# Editing a nanobody against a LACTB2 winged helix domain

The surface covered by this nanobody (VHH) was made of helices and neighbouring strands and loops, where aromatic side chains lay among polar and positively charged ones. It belonged to a LACTB2 winged helix domain-containing protein from Rhodobacterales, and the sequence used may represent a single domain. Nothing was measured in a laboratory: every structure and outcome was computed.

Target sequence: MQEKSIINALLHVRAQIIRDRLDGLDHVNALLVARGVVPEAQHVPRKLAQRRDTARLALDALRSGPKRSSEVAAHAMAAAGLSEQKAKAIMYQALYNLHRRGLVAQDGKVWRLSSDKVAA

Starting nanobody: EVQLLESGGGLVQPGGSLRLSCAASGRTSGIVPMAWFRQAPGKERELVSEIGFDGGTNYADSVKGRFTISRDNSKNTLYLQMNSLKPEDTAVYYCNAGAFENDRLNEYWGQGTLVTVSS

The predicted pose of the binder on its target:
């Protein structure tokens, strides 16, 4: 009885952390694993923000200078709390869209702002 | 290199539906973003819809609620379901993909497939 109740409470707290974007997901997952419960892969609501929001995040990453696409993704991980896979997915999409619009350019493996087109 | 092969275009009456497909082949492991563009006669090419590797989607305002983009990452195939078609949807539709290969974006385009919406 108590072990089931503890697991259920941890699952409830986990759901609240995900829903409300609170800290502690790694800790509650570790507690579940310690009790022999593999946490279900949870679809965290990582809002794929409007295109302008993801574009802004990628542009913000490049304001400090040229970066590799993997470094733009790392910026998104830190700034928006995204997993590596999600950060790569949305930042590569954003770089692609910005490149198509002429707002960023690549030189080999390095991405940079296109100074003539990033006035706004 | 990535090659994009499109299919599904044709002539359809207003209110009708078409489904476009775009099969990606070659070095597909780095494909992340895929998109549909269109170019109507006398107009500039415009983005219709885009989809990220994790399934996140965006649509041009003119097609929201009528068009649905999807992709099958296991087959590297992009789809566009077009419903409630209107004469202004008449255009050549292009498949587009970005592939990040060792931090470098390479861009690929399909040949285009014609969609004509006419009574």

Residues were numbered sequentially along each chain, without an antibody numbering scheme. Initially, the binder's CDR3 loop lay against the target's Y92, L95, Y96 and W111 and reached R68, S69 and S70. CDR1 also met Y96, while CDR2 and the framework met R100. Every edit was made in the binder, starting from the best design so far.

## Step 1: G56S

G56S, in CDR2, left the ranking about the same and was not kept. Glycine had made no steady contact, and in a shifted pose serine only grazed the target's Q93, apparently too little to matter.

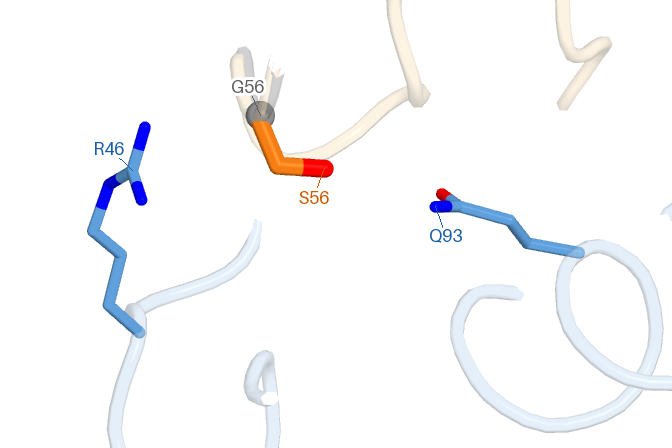
G56S near target R46 and Q93, with the old binder laid onto the new pose; close-ups show old side chains in gray, new ones in orange and target residues in blue. Here and below, any dashes link polar atoms that lie close in one sampled model; only those that persist from model to model count as bonds in the text.

## Step 2: E50R and G98E

Pairing E50R in CDR2 with G98E in CDR3 made no clear difference to predicted binding, and both were dropped. E50 had formed a salt bridge with the target's R100, whereas arginine put a like charge beside it. However, the pose shifted, and both new side chains packed and hydrogen-bonded against target Y96, which G98 had only brushed. Binder V32 also settled against that ring. These gains may have offset the lost charge pair.

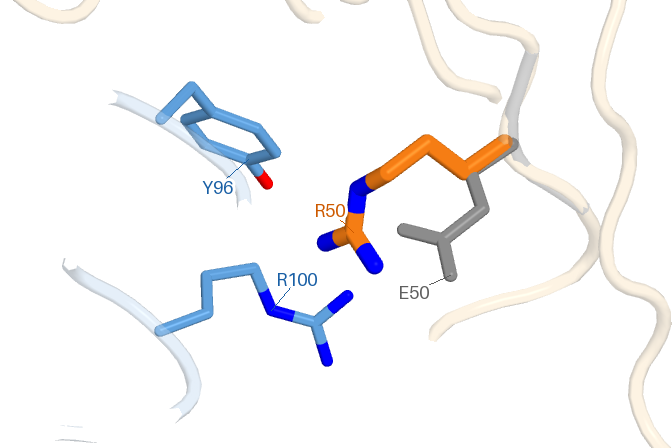
E50R with target Y96 and R100, the old binder laid onto the new pose.

## Step 3: L105V

The CDR3 edit L105V ranked worse and was discarded. Leucine had rested against the target's Y96, H99 and W111, with its backbone hydrogen-bonded to Q106. The variant could not be placed confidently, but the shorter valine plausibly fitted those rings less well.

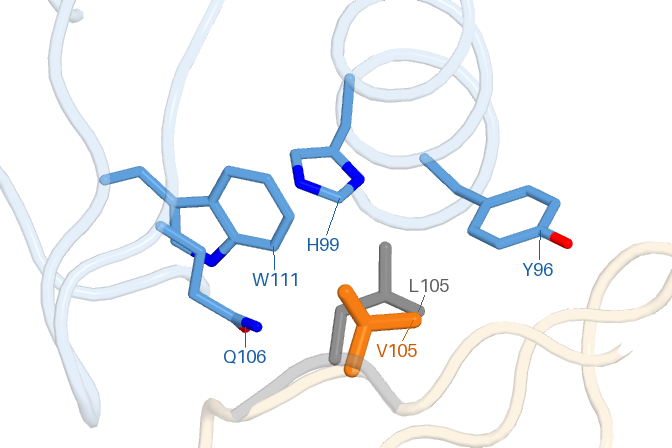
L105V with target Y96, H99, Q106 and W111.

## Step 4: D103W and L105F

With D103W and L105F together in CDR3, predicted binding was weaker, and neither was retained. D103 had formed a salt bridge with the target's R68 and hydrogen bonds with S69, S70 and W111. Tryptophan removed its charge, while phenylalanine put a rigid ring in leucine's place. No reliable pose emerged, and either edit could have been responsible.

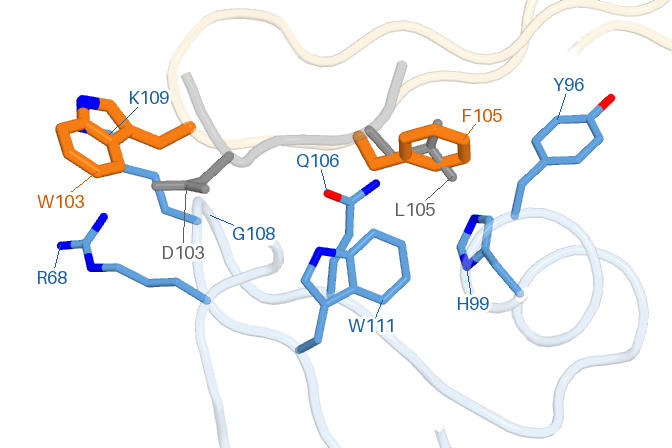
D103W and L105F laid onto the earlier pose, with target R68, Y96, H99, Q106, G108, K109 and W111.

## Step 5: L105G

L105G ranked worse and was set aside. Glycine removed the CDR3 side chain that had lain against target Y96, H99 and W111, and the binder's placement became uncertain. Together with the valine result, this suggested that the site needed leucine's reach and shape.

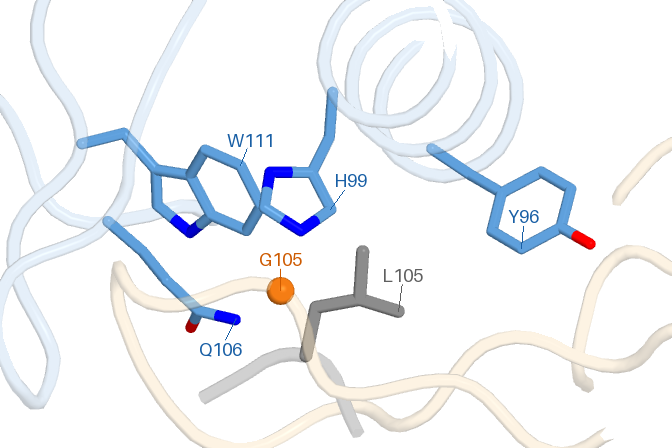
L105G laid onto the earlier pose, with target Y96, H99, Q106 and W111.

## Step 6: A35R

Predicted binding was essentially unchanged by A35R in CDR1, so alanine stayed. It had made only marginal contact with the target's R100. In a shifted pose, arginine packed and hydrogen-bonded against target Y96 but brought positive charge close to R100, and the effects may have cancelled.

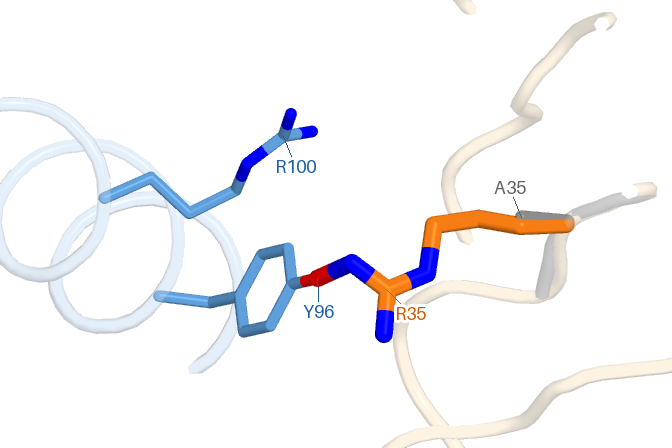
A35R with target Y96 and R100, the old binder laid onto the new pose.

## Step 7: G56S and G98H

Combining G56S in CDR2 with G98H in CDR3 ranked better, giving a new best design so far. The glycines had offered little contact. Now the pose shifted, S56 hydrogen-bonded to the target's R51, and H98 packed against target Y96. Binder E50 gained a hydrogen bond to Y96, while L105 lost its backbone bond to target Q106. Because G56S alone had been neutral, the histidine probably mattered, although it may have needed the serine.

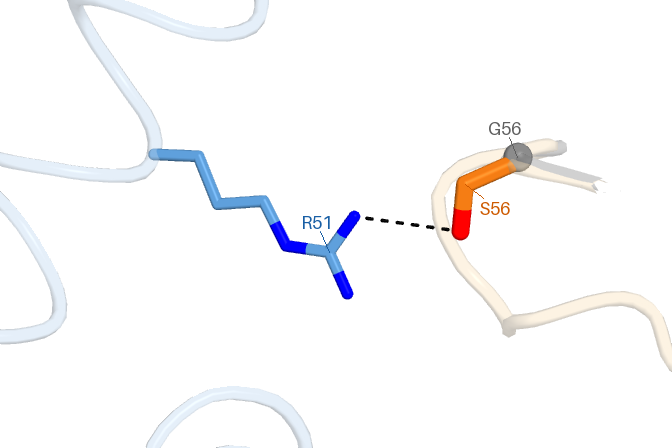
G56S with target R51, the old binder laid onto the new pose.

## Step 8: D103Y and R104K

The CDR3 pair D103Y and R104K weakened predicted binding and was not kept. D103 had engaged the target's R68, S69 and S70, and R104 had lain against G108 and K109. No dependable pose was obtained. Lysine preserved a charge whereas tyrosine removed one, making D103Y the likelier cause, though the edits were not separated.

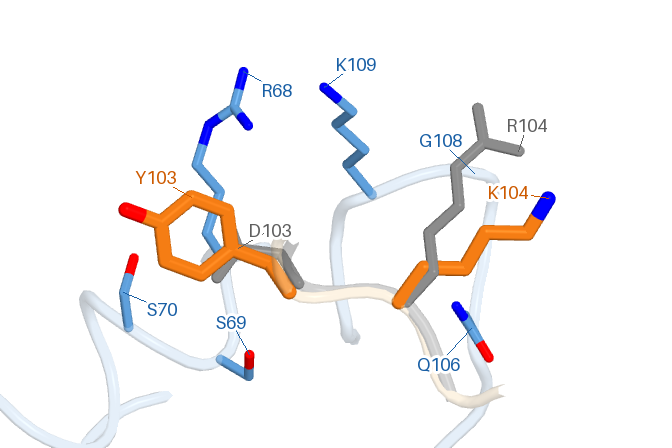
D103Y and R104K laid onto the earlier pose, with target R68, S69, S70, Q106, G108 and K109.

## Step 9: F53A

Predicted binding was stronger with F53A in CDR2, and the edit was carried forward. Phenylalanine had packed against the target's A89. Alanine gave that up but kept the backbone hydrogen bond to target Q93. The ring was evidently dispensable, although the contacts did not explain the gain.

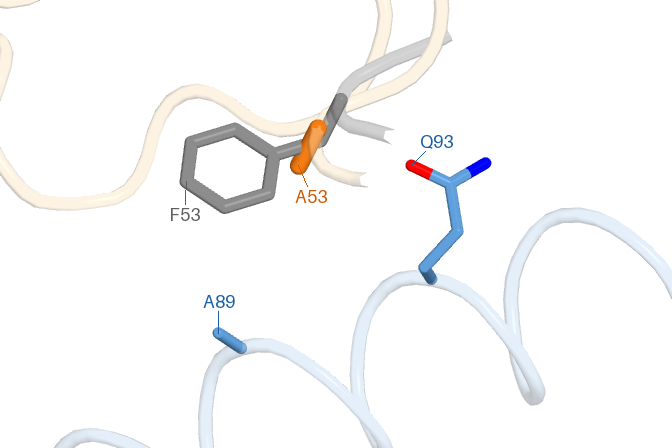
F53A with target A89 and Q93.

## Step 10: F100N

F100N, in CDR3, ranked far worse and was rejected. Phenylalanine had nestled among the target's S69, Y92, L95 and W111. With asparagine the pose was unresolved, probably because a small polar amide could not replace a ring in this largely hydrophobic hollow.

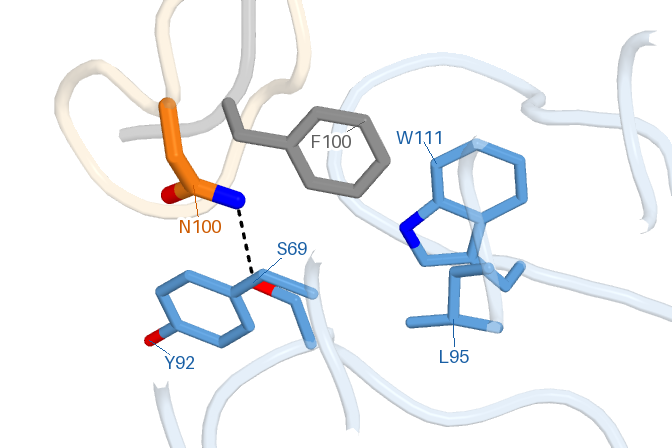
F100N with target S69, Y92, L95 and W111.

## Step 11: D103T

D103T alone made predicted binding much weaker, so aspartate remained in CDR3. Its carboxylate had suited the target's positive R68 and the hydrogen-bond donors of S69 and S70. The neutral threonine yielded no trustworthy pose. Since threonine is small, lost charge and hydrogen bonding offered a better common explanation than bulk for the results at this position.

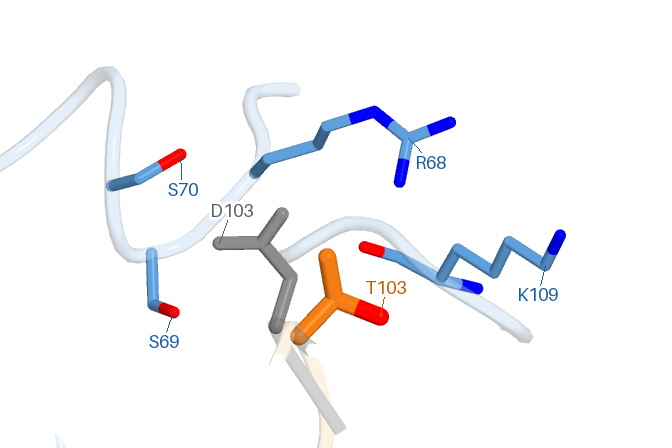
D103T with target R68, S69, S70 and K109.

## Step 12: N102D

The ranking held level with N102D in CDR3, which was not adopted. Asparagine had skimmed the target's K109, whereas aspartate packed against it and formed a salt bridge. Such a pair on a loop may gain little over contact with water.

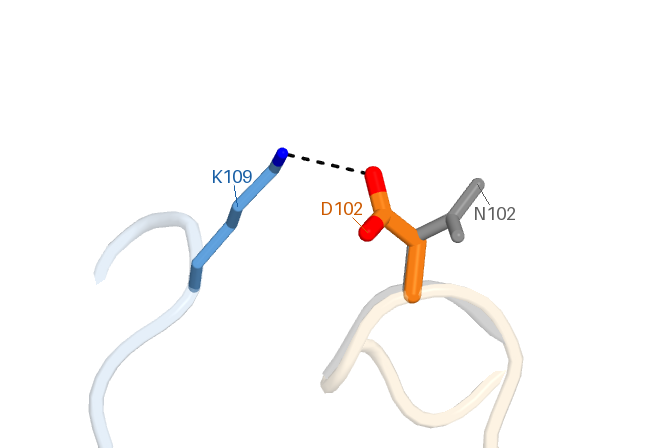
N102D with target K109, the old binder laid onto the new pose.

## Step 13: P33N

P33N, in CDR1, ranked better and joined the best design so far. Proline had only packed against the target's Y96, while asparagine also hydrogen-bonded to it. Neighbouring binder V32 gained packing on Y96 and a backbone hydrogen bond to target Q93. Removing proline's constraint may have let the loop settle closer.

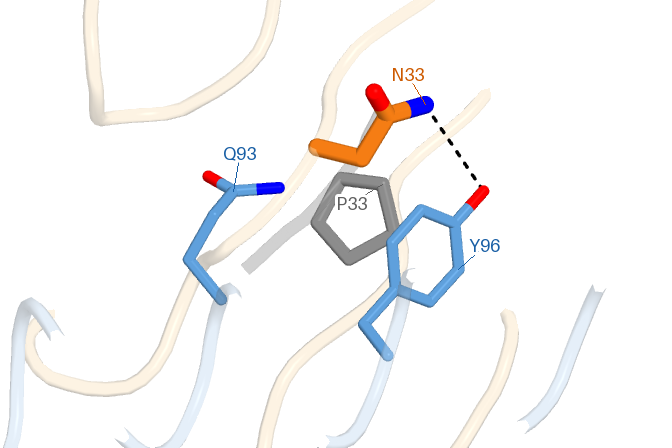
P33N with target Q93 and Y96.

## Step 14: F100Q

Predicted binding was far weaker with F100Q in CDR3, and phenylalanine was retained. Glutamine still touched the target's S69 and Y92, even hydrogen-bonding to S69, but lost L95 and W111. Binder D103 gained a backbone bond to target Q106, and R104 left target G108. As with asparagine, a polar group seemed a poor substitute for hydrophobic packing.

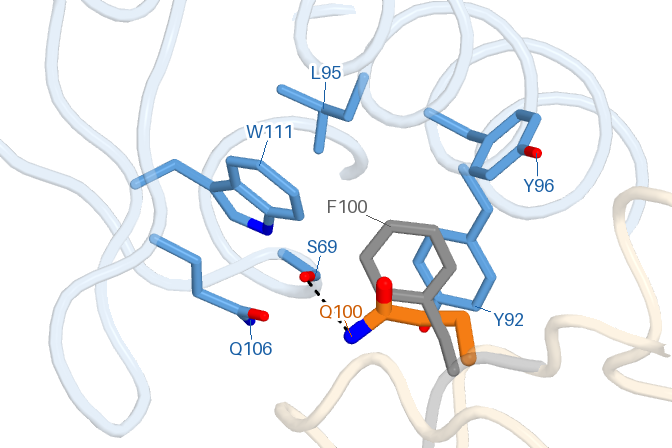
F100Q with target S69, Y92, L95, Y96, Q106 and W111.

## Step 15: N102D

Tried again with P33N present, N102D ranked about the same and was left out. This time aspartate, like asparagine, scarcely reached the target's K109, and binder D103 lost its salt bridge to target R68. The earlier K109 pairing thus looked unreliable, and the R68 bridge seemed to be only part of D103's value.

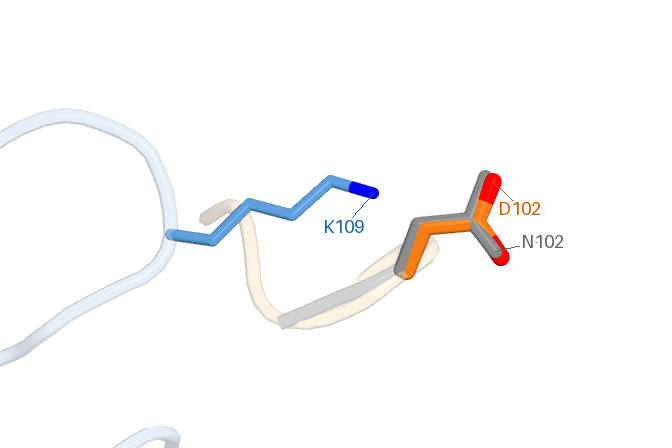
N102D with target K109.

## Step 16: N33W and A53K

N33W in CDR1 and A53K in CDR2 together ranked far worse, and both were discarded. N33 had packed and hydrogen-bonded against the target's Y96, and A53's backbone had bonded to Q93. The variant had no credible pose. Tryptophan may have crowded the tyrosine, or lysine may have suited this positive surface poorly, but neither was tested alone.

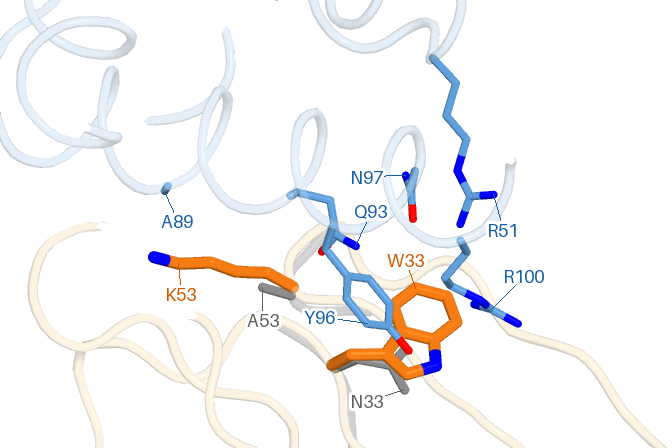
N33W and A53K laid onto the earlier pose, with target R51, A89, Q93, Y96, N97 and R100.

## The final design

The best design overall came from step 13 and carried P33N, F53A, G56S and G98H. It ranked far better than the start, and its interface was predicted with moderate confidence.

Final nanobody: EVQLLESGGGLVQPGGSLRLSCAASGRTSGIVNMAWFRQAPGKERELVSEIGADGSTNYADSVKGRFTISRDNSKNTLYLQMNSLKPEDTAVYYCNAHAFENDRLNEYWGQGTLVTVSS

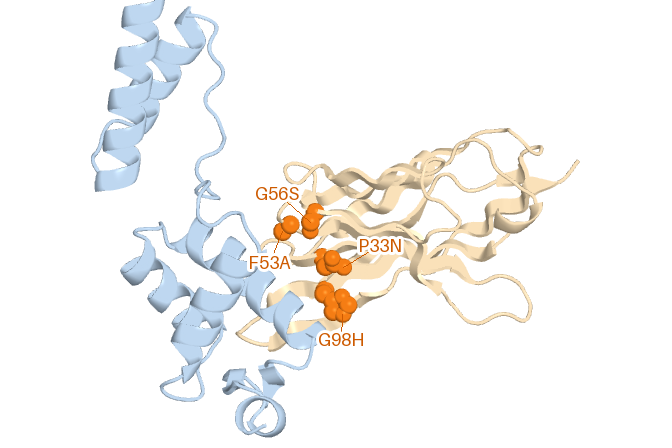
The final complex, with the target in pale blue, the binder in pale orange and side chains differing from the start as orange spheres.

## What the target wanted from a binder

The predictions favored an interface carried by CDR3. Binder position 100 called for a hydrophobic ring against target Y92, L95 and W111. Position 103 called for aspartate beside R68, S69 and S70, and position 105 for leucine against Y96 and W111.

Around that core, they favored packing and hydrogen bonding on target Y96, supplied by binder V32, N33 and H98, with a small residue at binder position 53. Binder D54 and S56 met target R51, and E50 paired with target R100, although none was shown to be essential.

The changes to avoid were polar amides at binder position 100, neutral replacements at 103, smaller residues at 105, and the combination of N33W with A53K. Extra arginines near target R100 and an extra acid near target K109 brought no predicted benefit.